# A minibinder against the repressor YtrA

YtrA is a helix-turn-helix transcriptional repressor from Planctomycetaceae, and the sequence used here may be only one domain of it. The binding site comprised its amino-terminal strand and loop, together with neighbouring helices and loops.

Target sequence: MFFQIESGSGVPIFEQICRQVKYAIAQGSFKPGDLLPSVRELAGTLAVNANTIARSYRELQREGIVISVRGTGMEITKEAKTICVKERKRLAQENLTSVLAEAQASELSESEVRTWMDREIRRLWK

Starting binder, 82 residues: DDDDDIIIIFFFRKNEKGKTFFVAFRFDRDGNLLGLNVAALGGDESLREEVERLRRRLREKVERKGSKAIFRELRRKARLSR

The predicted pose of the binder on its target:
């Protein structure tokens, strides 16, 4: 599982970290009870400001994805996968809606869109 | 830090005993390597030698293949470039 963070992308680094952690949980790369690297460990390894990592972890905790474990760090909650999978599905649905709206506005016919979508679905769900 | 367009590619790797390591490559936008870090999850000192062996192996791979080739390979694996 490979993650990418880009400081010039226009998305704050703390938000990119949150997205990557949520994605990893949704895919099963992190499990309930797993510990995230400490703020210090992750900041040091990524060479990113510790406050940025701390903000990312605070946001994940507020969403119920991690909890603070006394003297140890941040632990993935039992609810984390359900939350992250639900959010990922919602985002995928929103993206599909946006793409379809753009296609309609771009003079693609309904039959053209249906044909393209069917091809892509067959390619991805083989 | 006054870096423009830093790209960080990182991943987690388990050994055969289930211990987790994380690896981070830092590049500029042109694919020049700015840094390579390896750590064991939780700072487990018993894994210190394995961390150093992995770091050395990765440095040797970068020296052998070149920073830009590694950059392209890692970006392809990350699939974060749209």
């Amino acid at each position: 599982m490979f993650f990418q963070i880009e400081s010039g992308s226009g998305v704050p680094i703390f938000e990119q970290i949150c997205r990557q952690v949520k994605y990893a949980i949704a895919q099963g790369s992190f499990k309930p009870g797993d510990l995230l690297p400490s703020v210090r460990e992750l900041a040091g390894t990524l060479a990113v400001n510790a406050n940025t990592i701390a903000r990312s972890y605070r946001e994940l905790q507020r969403e119920g994805i991690v909890i603070s474990v006394r003297g140890t760090g941040m632990e993935i909650t039992k609810e984390a996968k359900t939350i992250c999978v639900k959010e990922r599905k919602r985002l995928a649905q929103e993206n599909l809606t946006s793409v379809l709206a753009e296609a309609q506005a771009s003079e693609l016919s309904e039959s053209e869109v249906r044909t393209w979508m069917d091809r892509e679905i067959r390619r991805l769900w083989k | 830090d006054d870096d423009d367009d830093i790209i960080i590619i990182f991943f987690f790797r388990k050994n055969e005993k289930g211990k987790t390591f994380f690896v981070a490559f830092r590049f500029d936008r042109d694919g020049n390597l700015l840094g390579l870090n390896v750590a064991a999850l939780g700072g487990d000192e018993s894994l210190r030698e394995e961390v150093e062996r992995l770091r050395r192996r990765l440095r040797e791979k970068v020296e052998r293949k070149g920073s830009k080739a590694i950059f392209r390979e890692l970006r392809r694996k990350a699939r974060l470039s749209r």

The binder's first strand paired with the target's through backbone hydrogen bonds to target Phe3 and Ile5. Its sheet lay over target Pro37 to Ala47, and its second helix met target Phe2, Gln4 and Glu6.

All structures and binding effects described here were inferred by computation, and none was observed experimentally. Each mutant carried swaps in the binder and was compared with the parent, meaning the best design up to that point.

## The strand pairing and its flanks

The first mutant combined p.Ile9Met and p.Ala39Met. Ile9, in the first strand, had packed on target Gln4, while Ala39, in the third, had grazed target Thr45. Predicted affinity decreased sharply, and no reliable pose emerged. Methionine may have suited the strand less well than β-branched isoleucine, or crowded the space at position 39.

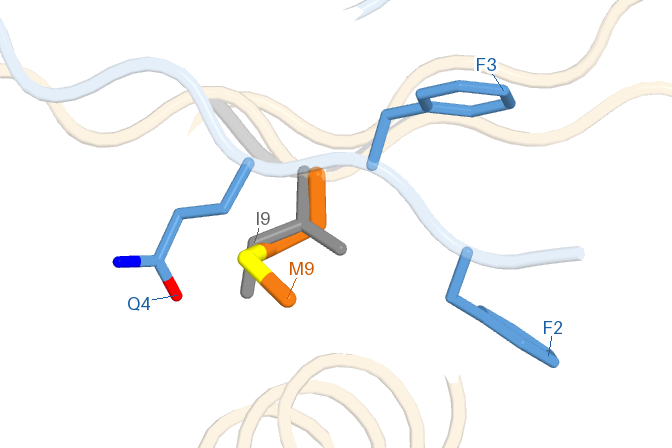
Binder swap p.Ile9Met near target Phe2, Phe3 and Gln4, with the old side chain gray, the new one orange and target residues blue. Dashes in these pictures mark polar contacts in a single prediction; the discussion ignores those that don't recur across predictions.

Next came p.Phe10Asn with p.Gly43Arg. Phe10 had paired with the backbone of target Phe3 and packed on target Phe3, Ile5 and Leu46; the loop backbone at Gly43 had hydrogen-bonded to target Glu41. The pair was predicted to be strongly deleterious. No convincing complex was modelled, plausibly because polar asparagine could not cover that hydrophobic patch, though the loop may also have needed glycine's flexibility.

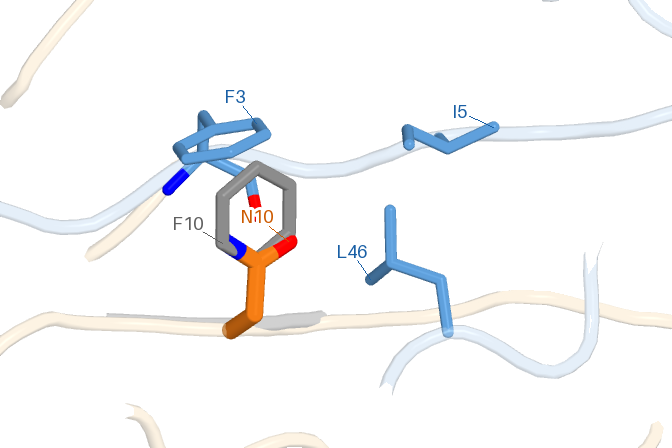
Binder swap p.Phe10Asn beside target Phe3, Ile5 and Leu46.

The swaps p.Asp4Glu and p.Lys77Arg changed a loop residue that brushed target Ser7 and a helix residue resting on target Phe2. They were predicted to be neutral. Both contacts persisted, as might be expected when charge is conserved, and the backbone of binder Arg82 gained a hydrogen bond to target Tyr23.

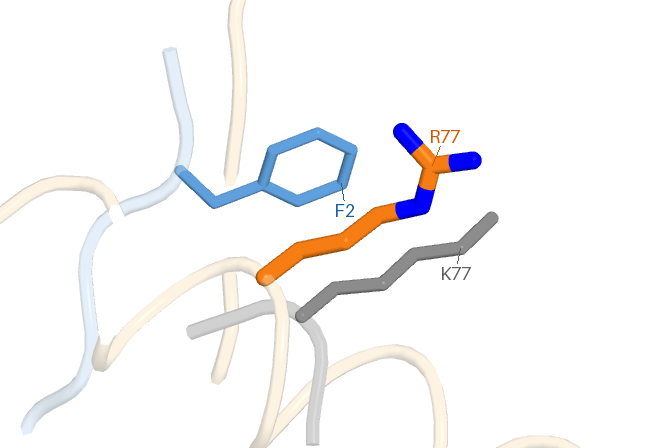
Binder swap p.Lys77Arg beside target Phe2.

## The patch around target Phe30 and Pro37

Binder Phe12 had closed the first strand against target Phe3, Phe30 and Pro37, and Ala78 had sat on target Phe2. Together, p.Phe12Leu and p.Ala78Ser were predicted to impair binding. Leu12 reached target Met1 and Phe30 but lost Phe3 and Pro37, suggesting that it filled the patch less well. Ser78 stayed on target Phe2 and added a hydrogen bond to target Gln4.

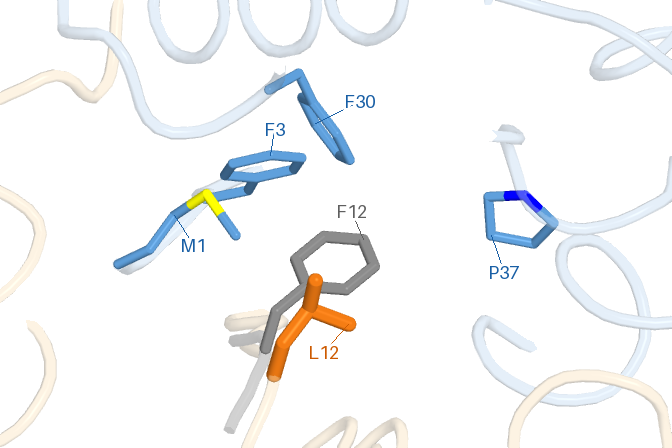
Binder swap p.Phe12Leu among target Met1, Phe3, Phe30 and Pro37.

Another mutant paired p.Phe12Met, facing the same patch, with p.Phe11Ile, where the ring had leaned on target Phe2. Predicted affinity was essentially unchanged. Ile11 kept that contact, while Met12 packed on target Met1, Phe30 and Pro37 and paired with the Met1 backbone. Flexible methionine apparently spanned the patch well enough to stand in for a ring.

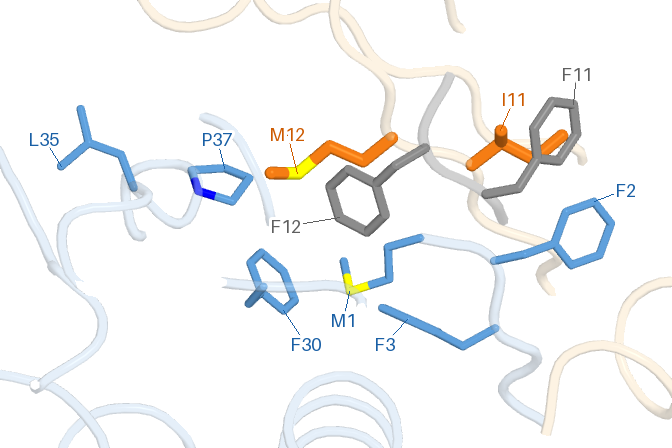
Binder swaps p.Phe12Met and p.Phe11Ile near target Met1, Phe2, Phe3, Phe30 and Pro37.

With p.Leu41Val and p.Lys77Asp, the residues replaced had packed on target Pro37 and Phe2, respectively. Predicted affinity decreased. Both contacts survived, so they did not explain the result. Short, acidic aspartate may have covered the target ring less well than lysine or arginine, but the shorter valine could also have been responsible.

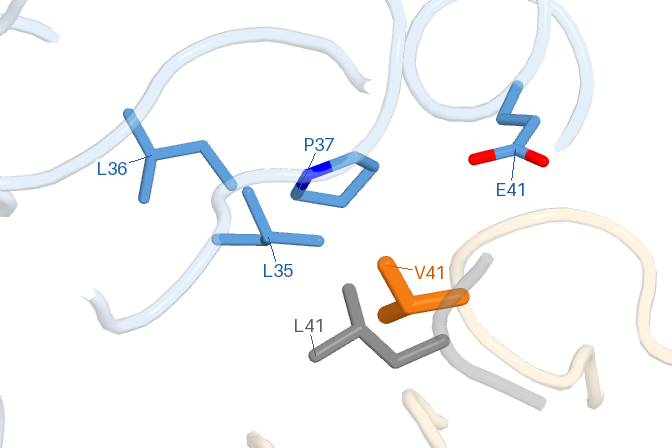
Binder swap p.Leu41Val near target Leu35, Leu36, Pro37 and Glu41.

## The binder's leading loop and first strand

In the acidic leading loop, p.Asp4Ala and p.Asp5Asn replaced residues that had skimmed target Ser7 and, for Asp5, Gly8. This mutant was predicted to improve binding and became the parent. Ala4 made no lasting contact, and Asn5 lay lightly against target Glu6, Ser7 and Gly8. Removing negative charge near target Glu6 may have eased repulsion, which the earlier glutamate would not have done.

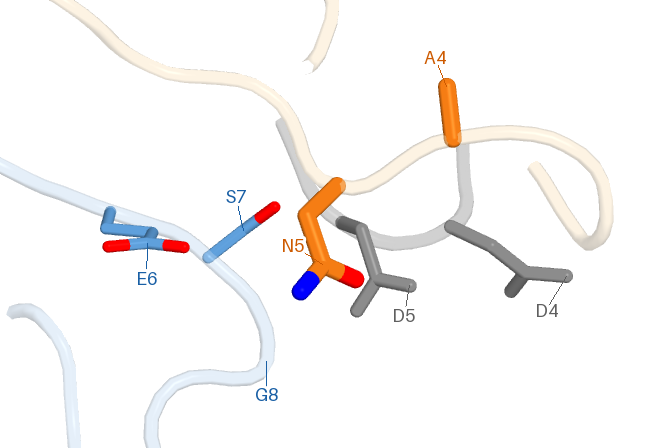
Binder swaps p.Asp5Asn and p.Asp4Ala beside target Glu6, Ser7 and Gly8.

The swap p.Ile9His was tried with p.Ser81Met. Ile9 had packed on target Gln4, and Ser81, near the end of the second helix, had touched target Phe2 and hydrogen-bonded to its backbone. The combination was predicted to impair binding severely. No dependable pose remained to show why; histidine could have unsettled the strand, and methionine lacks serine's hydroxyl.

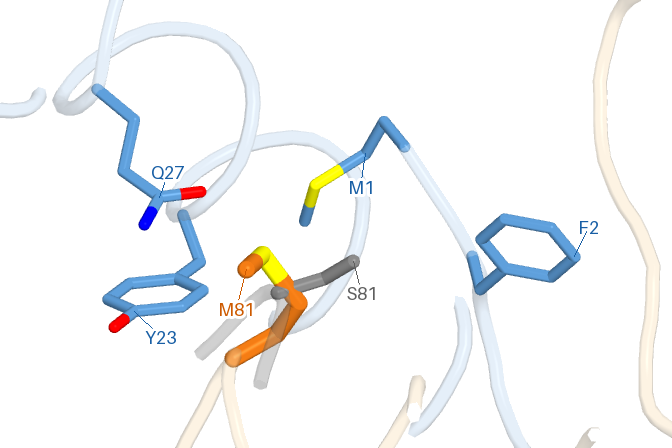
Binder swap p.Ser81Met, laid onto the parent's pose, near target Met1, Phe2, Tyr23 and Gln27.

A triple mutant carried p.Ile9Glu, p.Ala24Ile and p.Arg26Asn. Ile9 had again been on target Gln4, while in the second strand Ala24 had nestled against target Thr45 and Leu46, and Arg26 against target Ala47. Predicted affinity fell steeply, and the binder could not be placed with confidence. A charge in the first strand or extra bulk at position 24 were both plausible causes.

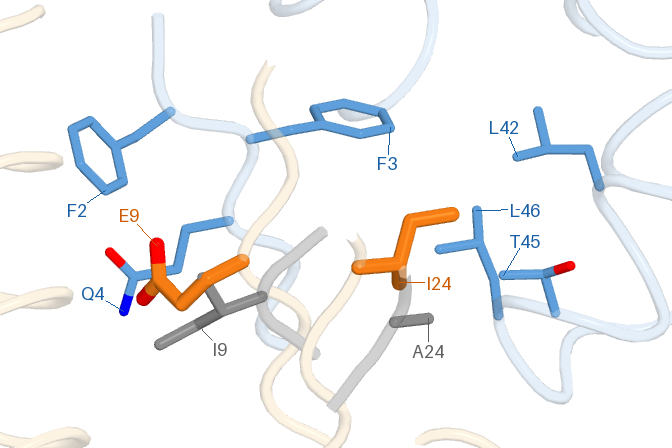
Binder swaps p.Ala24Ile and p.Ile9Glu near target Phe2, Gln4, Thr45 and Leu46.

Binder Ile8 had paired with the backbone of target Ile5 and packed on target Leu46, and Leu41 had rested on target Pro37. Introducing p.Ile8Val and p.Leu41Met was predicted to be highly deleterious. Val8 kept the pairing but no longer reached target Leu46, while Met41 stayed on Pro37. The missing methyl group may have left a gap, although so small a change hardly explained so large an effect.

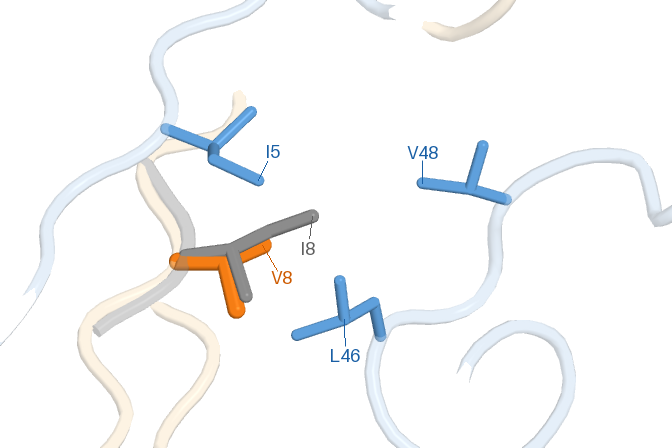
Binder swap p.Ile8Val beside target Ile5, Leu46 and Val48.

## The binder's tail and sheet face

The swaps p.Gly35Gln and p.Arg82Gln altered a third-strand residue with no stable target contact and the terminal residue, which had packed on target Tyr23 and bonded to it through its backbone. Predicted affinity increased, and both were carried forward. Gln35 grazed target Ala47. Gln82 stayed on target Tyr23, hydrogen-bonded to target Gln20 and offered its backbone to target Arg88. A neutral amide may have sat more comfortably near that arginine, and replacing glycine may have steadied the strand.

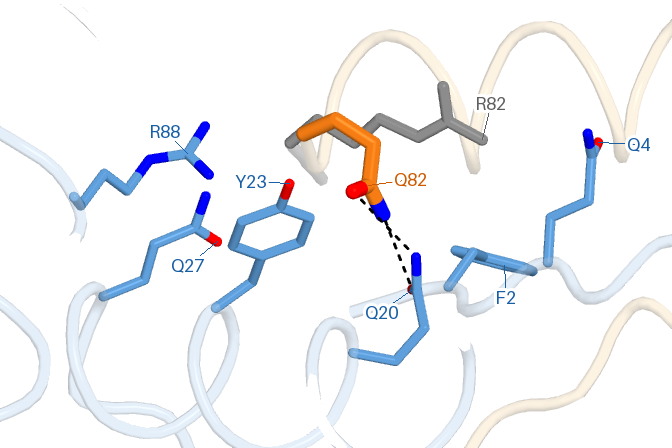
Binder swap p.Arg82Gln among target Gln20, Tyr23, Gln27 and Arg88.

Then p.Asp3Tyr, at a loop position without persistent target contact, was joined to p.Phe12Tyr, where the ring had covered target Phe3, Phe30 and Pro37. The mutant was predicted to impair binding greatly. The Tyr3 backbone bonded to target Ser7, but Tyr12 lost target Pro37, and binder Phe22 came away from target Leu42 and Thr45. The added hydroxyl may have fitted poorly in the hydrophobic patch, displacing the sheet.

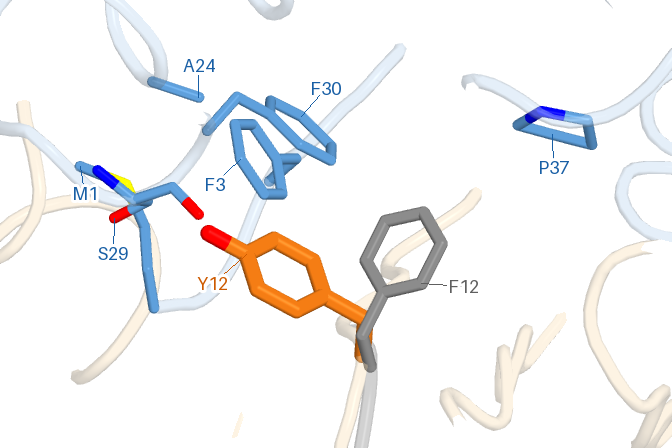
Binder swap p.Phe12Tyr near target Phe3, Phe30 and Pro37.

In the mutant bearing p.Ala24Leu and p.Ser81Asp, Ala24 had packed on target Thr45 and Leu46, while Ser81 had touched target Met1 and hydrogen-bonded with target Phe2 and Gln27. A large decrease in affinity was predicted, with no trustworthy pose. Like isoleucine, leucine may have been too big for position 24, though aspartate also brought a charge beside the target backbone.

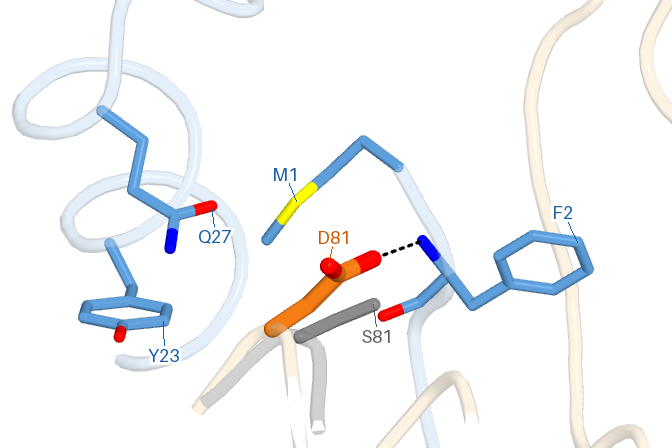
Binder swap p.Ser81Asp near target Met1, Phe2, Tyr23 and Gln27.

The next mutant combined p.Phe22Leu, p.Arg29Tyr and p.Glu45Pro. Phe22, in the second strand, had packed on target Leu42 and Thr45; neither Arg29, in a loop, nor Glu45, in the first helix, had held a target contact. The set was predicted to be beneficial and became the new parent. Leu22 kept the packing, Tyr29 hydrogen-bonded to target Glu6 and the Gly8 backbone, and Pro45 stayed clear. Binder Gly43 lost its bond to target Glu41. A snugger leucine, the new bonds or a stiffer helix start could each have contributed.

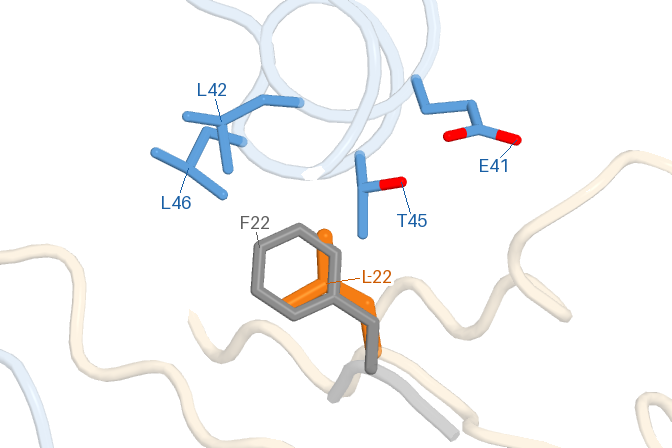
Binder swap p.Phe22Leu beside target Glu41, Leu42, Thr45 and Leu46.

## The edge from target Met1 to Gly8

The swaps p.Ile9Thr, p.Phe10Ile and p.Leu22Ala came together. In this parent, Ile9 had only brushed target Phe2 to Gln4, Phe10 had paired with target Phe3 and packed on it and Leu46, and Leu22 had covered target Leu42 and Thr45. They were predicted to be strongly deleterious. The strand appeared to slip by one residue: Thr9 took over the pairing with target Phe3 and the packing on Leu46, and Ile10 moved onto target Phe2. Ala22 scarcely reached target Thr45. The large hydrophobic side chains had probably helped to fix the register.

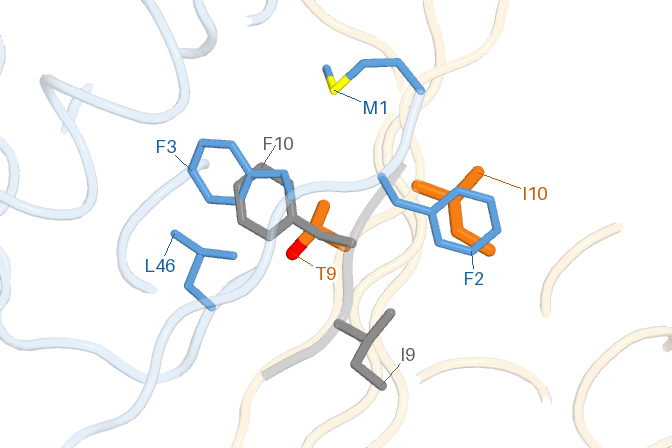
Binder swaps p.Phe10Ile and p.Ile9Thr near target Phe2, Phe3 and Leu46, with the parent laid onto the mutant's pose.

Binder Ile6 had hydrogen-bonded to target Ser7 through its backbone, and Tyr29 to target Glu6 and Gly8. The combination of p.Ile6Val and p.Tyr29Arg was predicted to leave binding about the same. Val6 kept the backbone bonds, while Arg29 made no lasting contact, suggesting that the tyrosine's bonds had added little.

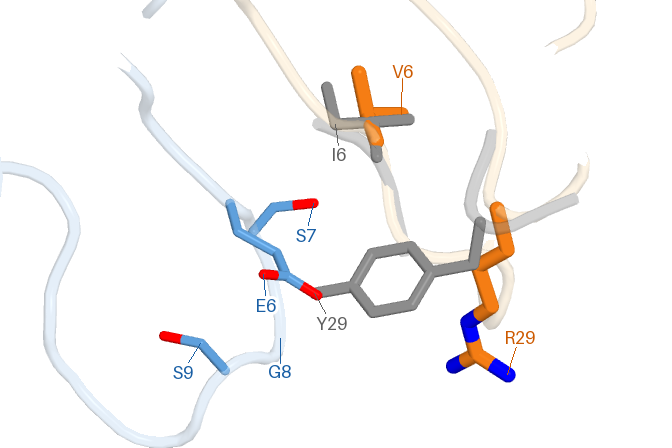
Binder swaps p.Ile6Val and p.Tyr29Arg near target Glu6, Ser7, Gly8 and Ser9.

The swap p.Tyr29Ser, at that same loop position, was paired with p.Ser81Met, where serine had contacted target Met1, Phe2 and Gln27. The effect was predicted to be neutral. Ser29 did not engage the target, while Met81 packed on target Met1 and bonded through its backbone to target Tyr23. This tolerance of methionine pointed to histidine at position 9 as the earlier problem, although the parents differed.

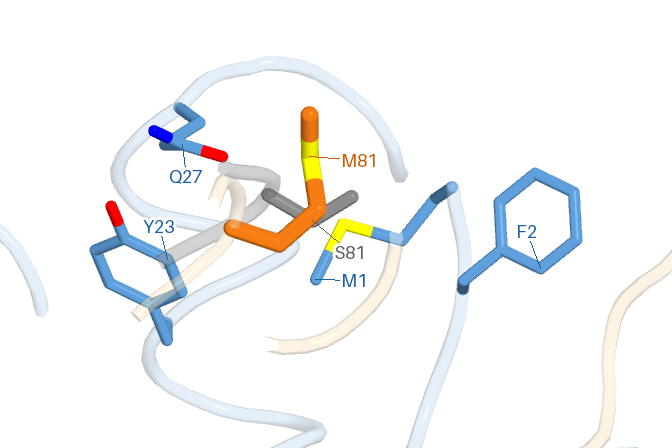
Binder swap p.Ser81Met near target Met1, Phe2, Tyr23 and Gln27.

## The resulting interface

The best design carried p.Asp4Ala, p.Asp5Asn, p.Phe22Leu, p.Arg29Tyr, p.Gly35Gln, p.Glu45Pro and p.Arg82Gln. It was predicted to bind far better than the starting design, with a confidently modelled interface.

Its sequence: DDDANIIIIFFFRKNEKGKTFLVAFRFDYDGNLLQLNVAALGGDPSLREEVERLRRRLREKVERKGSKAIFRELRRKARLSQ

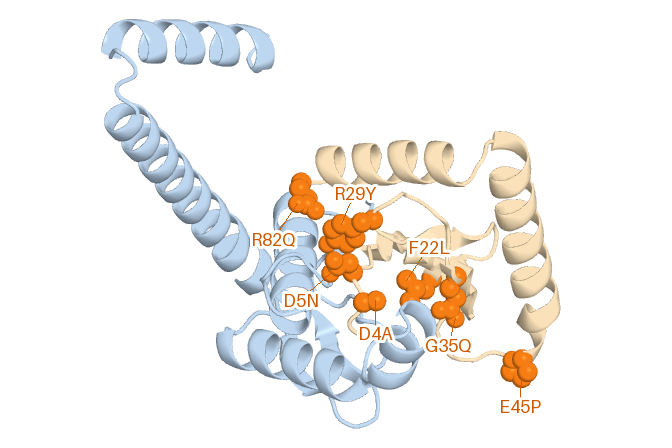
The whole complex, with the target pale blue, the binder pale orange and side chains that differ from the start as orange spheres.

## What the target wants

Because swaps always came in groups, preferences at single positions remained inferences. The predictions favored a binder strand paired with target Phe3, Ile5 and Ser7, with isoleucine at positions 8 and 9 and phenylalanine at 10, over target Phe3 and Leu46. Binder position 12 suited phenylalanine or methionine, which reached both target Phe30 and Pro37.

Over target Leu42, Thr45 and Leu46, the predictions favored leucine at binder position 22 and a small alanine at 24, with Leu41 retained on target Pro37. Target Phe2 was best enclosed by a hydrophobic residue at binder position 11 and by the second helix, with lysine or arginine at 77. Neutral residues were favored at binder positions 4, 5 and 82, while 29 was permissive.

The predictions argued against replacing binder Ile9 or Phe10, enlarging Ala24, putting leucine or tyrosine at position 12, and placing aspartate at 77 or 81, beside target Phe2.